A nanobody against a DUF3263 domain-containing protein from Actinomycetota

The target, possibly a single domain of the protein, had this sequence: MTDLDTVPLTDRDRAILDFERSWWTRGGVKETAIGEELELSASRYYALLAEIMDMPAAMDHDPLLVRRLRRLRDARRRSRAAGAEAARDADAGGRP

The starting nanobody had this sequence: EVQLVESGGGLVQAGGSLRLSCVASGITLDDFLKAWYRQPPGNERDWVATIDDEEAYYADSVKGRFTVSRDNAKNTLYLQMNSLEPEDTATYYCWDELFDIWGQGTLVTVSS

A model of the two together, with the target as the first chain:
């Protein structure tokens, strides 16, 4: 088999993905539900999610969620980059 | 400048209807999650409804009475609230997943 591309999801990895897909259906605040259901701090949860979403096994588990999470990350990067460009353009007076 | 602005709140009698609007500026409403939450007076904030690019989801307490929808041409998220009950009294907030931002809220008061 291959290298890191065959690393399987743990039970916690799957629970994190499944929670991320449907957290709003539980009611209440997401960070509270993370603590109650997964016994993770919000910061730990998001750190784990960031690692998990790039695993090939995560794509196999829930491809629609993983594609959405990756699009979300990319869109957030573009938004931050656009803001930084606008700030630099304002300082430098822009370029044609 | 990314903003969400809720409107449409007010005083309504039980059994009545209201439609809330959430107008986004500086962002485009598309296939990322958008949601409505509410905070009843003196209570914790509760989830109400979520919409993605394919379907909508509702808290059990509002199923069948509330409908979330969006109009991408107007960059607006809606919450249609029917058969309102005094327990629906709250400040309603919209939330955008992409930027993790909230509106300032719109107050809904349902009198018995």

The site was largely helical. Target Trp23 and Trp24 offered an aromatic patch, while target Leu72 and Ala75 formed a nonpolar surface among Arg68, Arg71 and Arg76. Numbering is sequential along each chain and follows no antibody scheme. All structures and outcomes were computed predictions, and none was measured.

Step 1, W95G in CDR3, gave a large predicted loss against the starting design, the initial baseline. Binder Trp95 had rested against target Trp23, and the variant could not be placed reliably. Glycine has no side chain, so the loss probably reflected the missing aromatic contact.

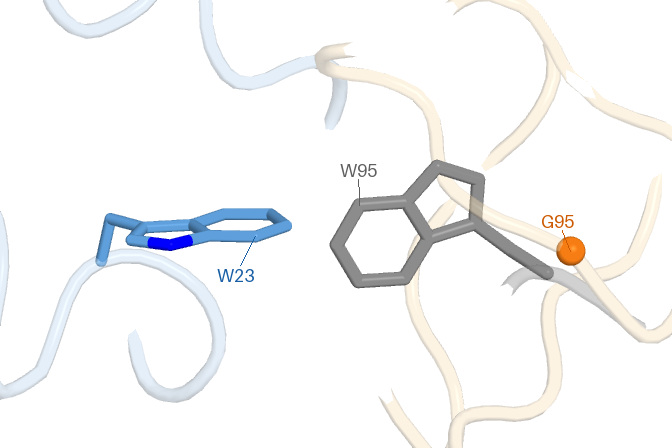
W95G laid onto the earlier pose, with the old side chain gray, the new residue orange and target Trp23 blue. In every panel, a dashed line is a polar contact in that particular model; the text goes by what most predictions agree on, which may be fewer bonds.

Step 2 combined D31N in CDR1 with E97F in CDR3 and underperformed in silico. Binder Asp31 and Glu97 had formed salt bridges with target Arg71 and Arg68, respectively, although Glu97 also lay near the like-charged target Glu20. No dependable pose emerged. Removing acids from an arginine-rich site was a plausible cause, but neither replacement was isolated.

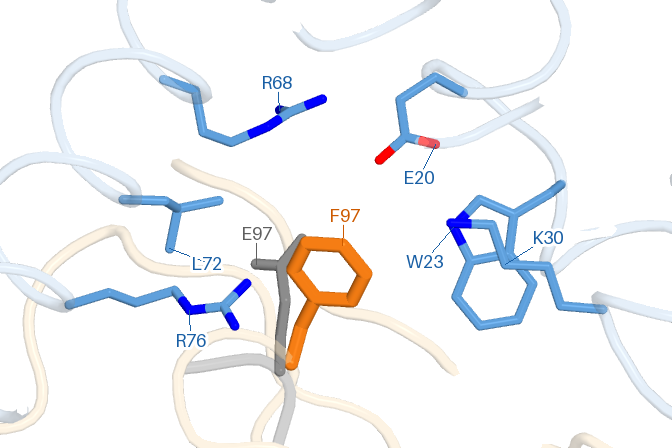
E97F among target Glu20, Trp23, Lys30, Arg68, Leu72 and Arg76.

With L98I in CDR3, step 3, predicted binding was weaker. Binder Leu98 had lain against target Leu72, Ala75 and Arg76, with a backbone hydrogen bond to Arg76. Isoleucine branches closer to the backbone and may have fitted this surface less well, though its placement was uncertain.

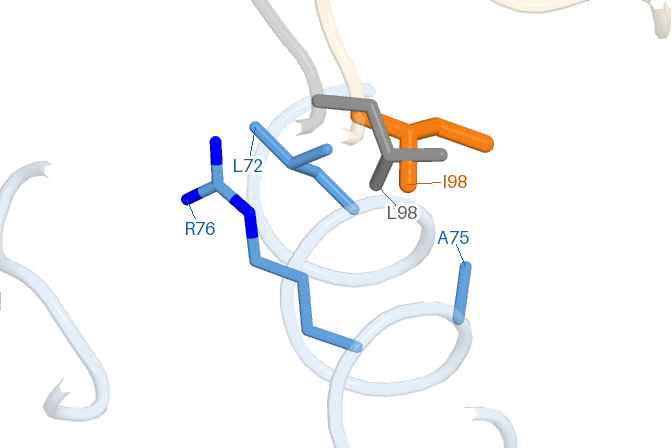
L98I beside target Leu72, Ala75 and Arg76.

Step 4, E97V with L98G, came out far behind in the prediction. These CDR3 replacements removed both the charge that paired with target Arg68 and the leucine that covered target Leu72 and Ala75. Either could have mattered, and the variant had no reliable pose to examine.

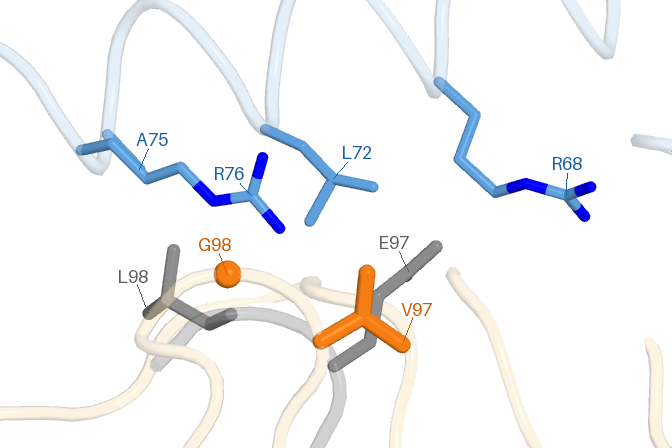
E97V and L98G near target Arg68, Leu72, Ala75 and Arg76.

Step 5 paired F32L in CDR1 with A56T in CDR2 and gave a predicted gain. Binder Phe32 had contacted target Arg71, Leu72 and Ala75; the smaller leucine kept Arg71 and Leu72. The pose shifted, and binder Asp52 now met target Arg68 and formed a salt bridge with Arg71. CDR3 lost its backbone hydrogen bonds to target Arg76, and binder Phe99 left target Ser79. Binder position 56 made no consistent contact before or after, so F32L was the likelier cause, though unproven. Both replacements entered the baseline.

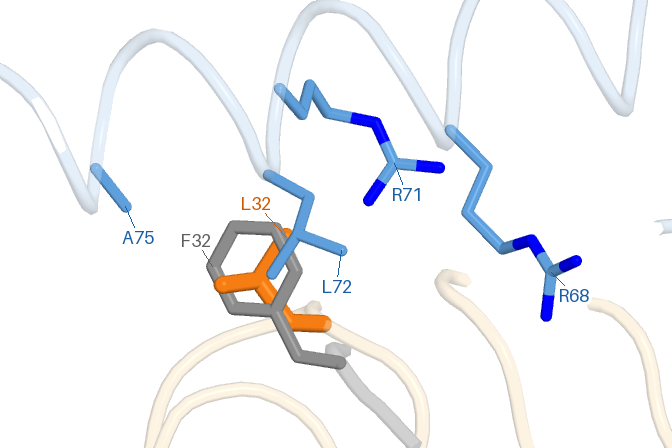
F32L beside target Arg68, Arg71, Leu72 and Ala75.

Step 6, D52P in CDR2, brought a predicted loss. Proline kept neither the aspartate's contact with target Arg68 nor its salt bridge with Arg71. Hydrogen bonds were rearranged elsewhere, but apparently did not make up for the missing charge pair.

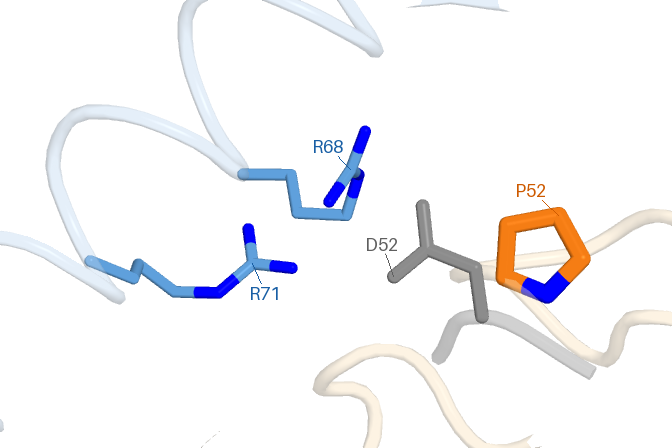
D52P with target Arg68 and Arg71.

In step 7, L32W in CDR1 made predicted binding much weaker. The leucine had fitted against target Arg71 and Leu72, whereas the tryptophan variant found no convincing arrangement. The indole was probably too bulky for this position.

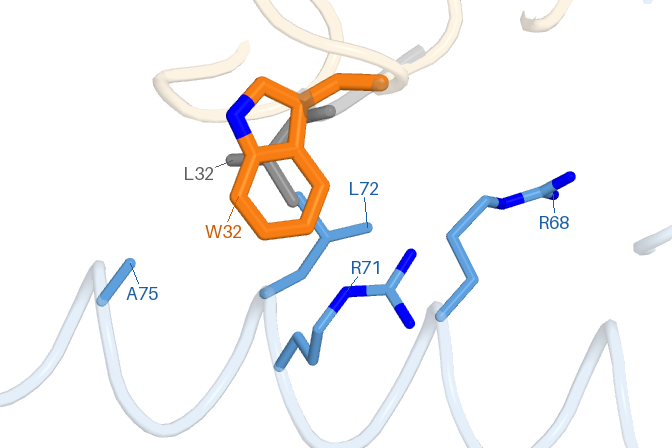
L32W near target Arg68, Arg71, Leu72 and Ala75.

Step 8, Y57K in CDR2, underperformed by a wide margin in silico. The tyrosine had leaned on target Trp24, while the lysine sat near target Arg21, suggesting that ring packing had been traded for repulsion. Binder Asp52 also lost its arginine contacts, although binder Asp53 picked up a salt bridge with target Arg71.

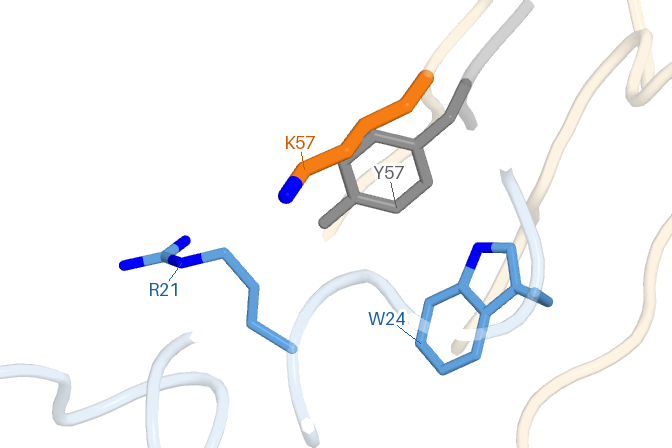
Y57K beside target Arg21 and Trp24.

Step 9 joined D30G in CDR1 to Y57Q in CDR2 and came out behind in the prediction. Glutamine only grazed target Trp24, where the tyrosine had made fuller contact, and binder position 30 had no steady partner in either form. New salt bridges from binder Asp53 and Glu54 to target arginines did not prevent the loss, which could not be assigned to either replacement.

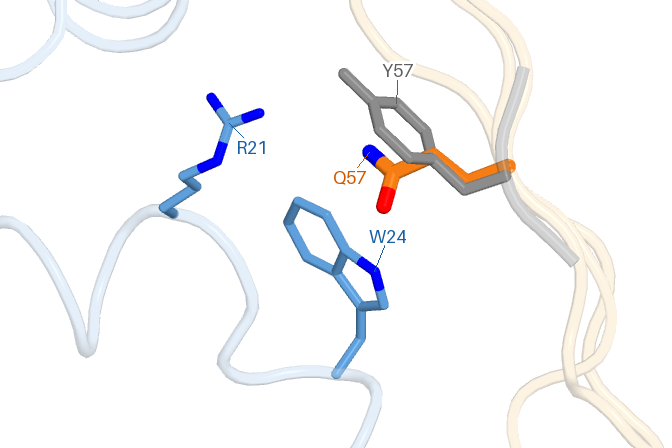
Y57Q beside target Arg21 and Trp24.

Step 10, L32V with L33E in CDR1, produced a large predicted loss. Binder Leu32 had contacted target Arg71 and Leu72, and binder Leu33 had touched target Trp24 and Arg68. The new pose was unresolved. Valine may have been too short, or a carboxylate may have been unwelcome against the tryptophan despite the nearby arginine.

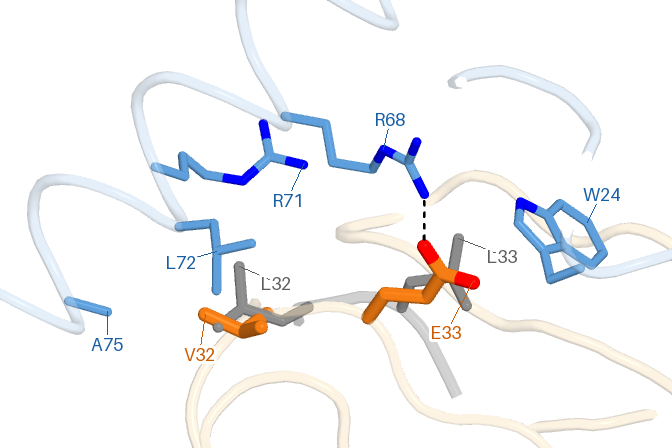
L32V and L33E among target Trp24, Arg68, Arg71, Leu72 and Ala75.

For step 11, L33I in CDR1 with D52L in CDR2, predicted binding was weaker. Both new side chains still met target Arg68, but binder position 33 lost target Trp24, and position 52 lost its salt bridge with target Arg71. Either could have explained the result.

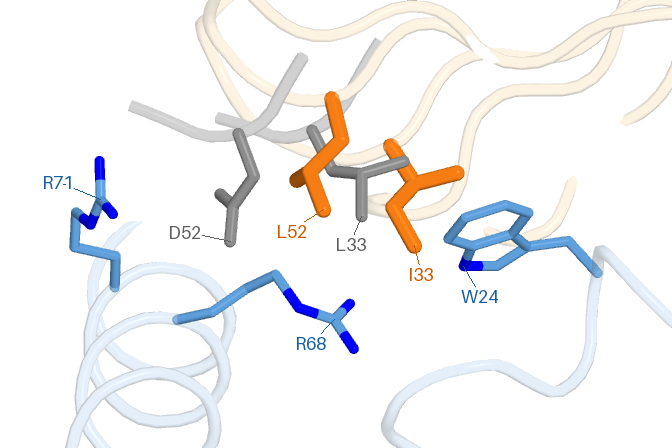
L33I and D52L with target Trp24, Arg68 and Arg71.

Step 12, L32Y in CDR1, fell far behind in the prediction. Tyrosine kept the leucine's contacts with target Arg71 and Leu72, and the CDR3 backbone hydrogen bonds to target Arg76 returned, but binder Asp52 lost Arg68 and Arg71 on the target. This resembled the pattern with binder Phe32, suggesting that a ring here kept Asp52 from its partners.

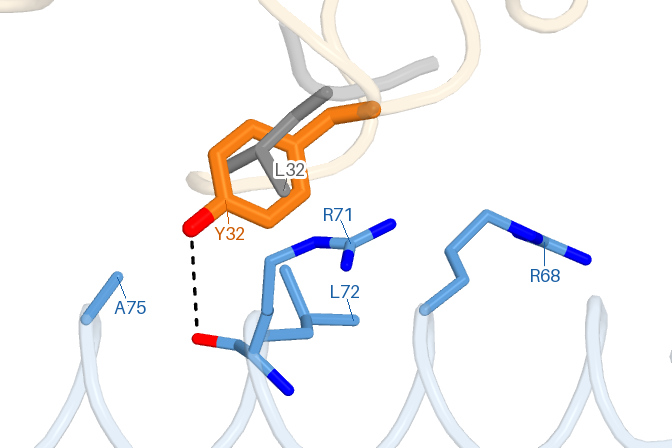
L32Y near target Arg68, Arg71, Leu72 and Ala75.

In step 13, L98P in CDR3 underperformed in silico. Proline retained target Leu72 and made a backbone hydrogen bond to target Arg76, but gave up the leucine's packing against Ala75 and Arg76. As with isoleucine, the leucine's shape and reach seemed hard to replace.

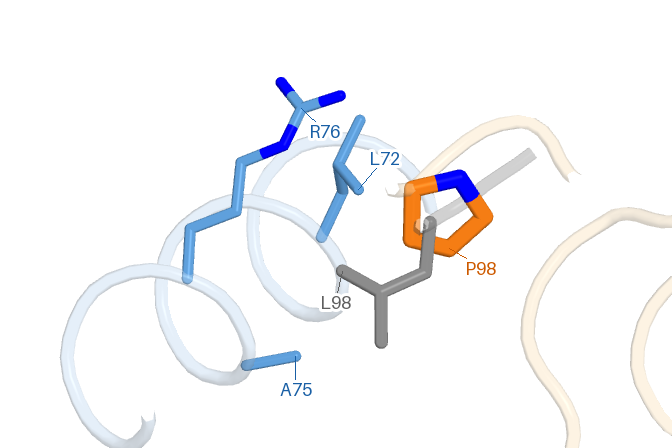
L98P beside target Leu72, Ala75 and Arg76.

Step 14, T50V in CDR2, came out ahead in the prediction and became the baseline. Both residues lay against target Trp24, but valine has a methyl in place of threonine's hydroxyl, which probably suited the indole better. Binder Asp31 gained packing against target Arg71, while binder Tyr37 lost a hydrogen bond to the backbone of target Trp24.

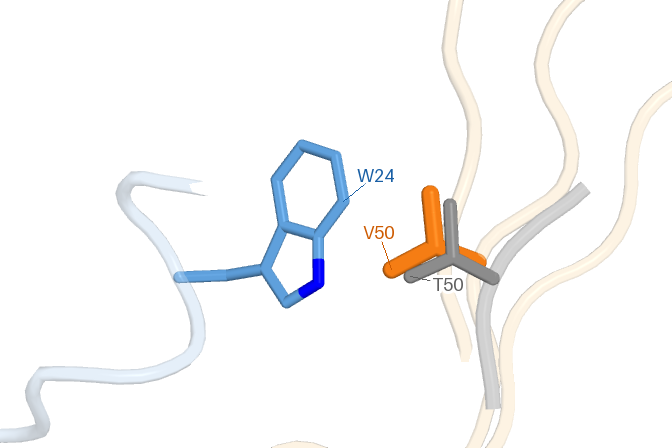
T50V against target Trp24.

Step 15, D100S in CDR3, outperformed that baseline in silico and was carried forward. The aspartate had no lasting contact, and the serine merely brushed target Gly93 and Gly94. Binder Asp31 meanwhile lost packing and a backbone hydrogen bond with target Arg71. The contacts did not explain the gain.

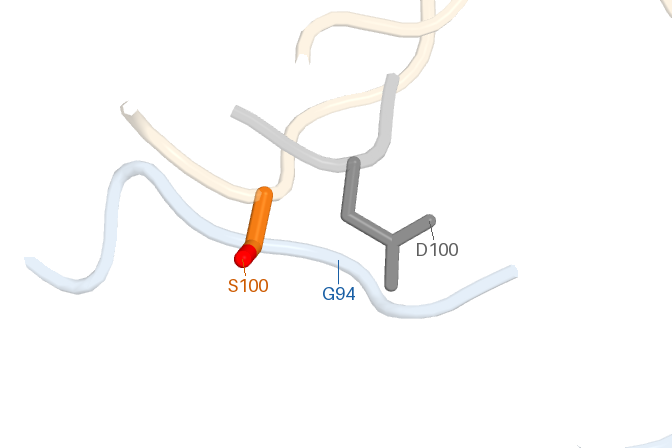
D100S near target Gly94.

Step 16, the reversal V50T, gave a large predicted loss. Contact with target Trp24 persisted, and the hydrogen bond from binder Tyr37 returned. This supported the inference that a nonpolar side chain beside the indole was worth more than that bond.

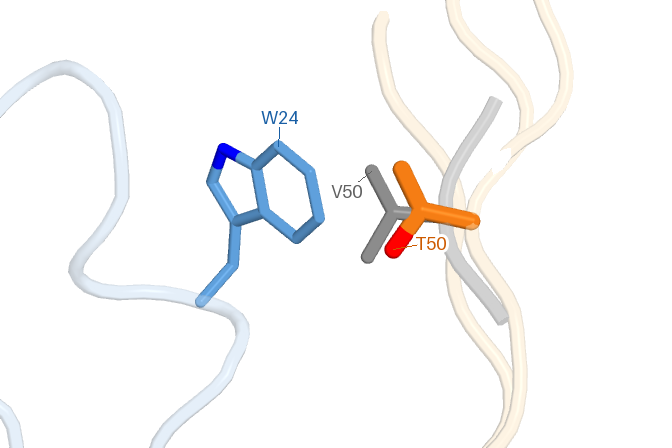
V50T against target Trp24.

In step 17, D30G alone made predicted binding weaker. Neither residue at this CDR1 position steadily touched the target, although binder Leu98 lost contact with target Leu72. The effect was presumably indirect, perhaps through a more flexible loop, and it cautioned against blaming step 9 on Y57Q alone.

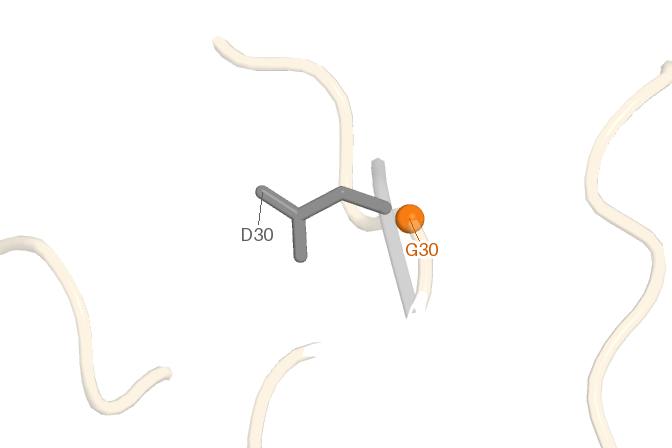
D30G, with no target residue near enough to be drawn.

The best design was therefore that of step 15, carrying F32L, T50V, A56T and D100S. It came out far ahead of the start in the prediction, and its interface was modelled with moderate confidence.

Its sequence was: EVQLVESGGGLVQAGGSLRLSCVASGITLDDLLKAWYRQPPGNERDWVAVIDDEETYYADSVKGRFTVSRDNAKNTLYLQMNSLEPEDTATYYCWDELFSIWGQGTLVTVSS

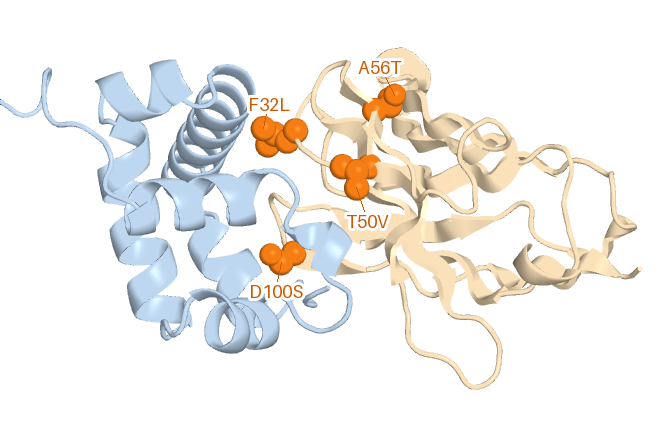
The final complex, with the target pale blue, the binder pale orange and the side chains that differ from the start as orange spheres.

The predictions favored a binder that covered the target's tryptophans with aromatic and nonpolar side chains: Trp95 against target Trp23, and Leu33, Val50, Tyr57 and the unvaried framework Trp47 around target Trp24. Near target Leu72 they favored leucine at binder positions 32 and 98, with acidic residues at binder positions 31 and 52 to pair with target Arg71. At the margins, they preferred aspartate to glycine at binder position 30 and serine to aspartate at 100.

On the binder, the predictions disfavored large rings at 32, threonine at 50, proline at 52, lysine at 57, glycine at 95, and isoleucine or proline at 98. Replacing Asp31, Leu33 or Glu97 was also unfavorable, though tested only in pairs. Extra hydrogen bonds or salt bridges elsewhere did not by themselves signal stronger predicted binding, which seemed to depend more on a close nonpolar fit that left the acids within reach of target Arg71.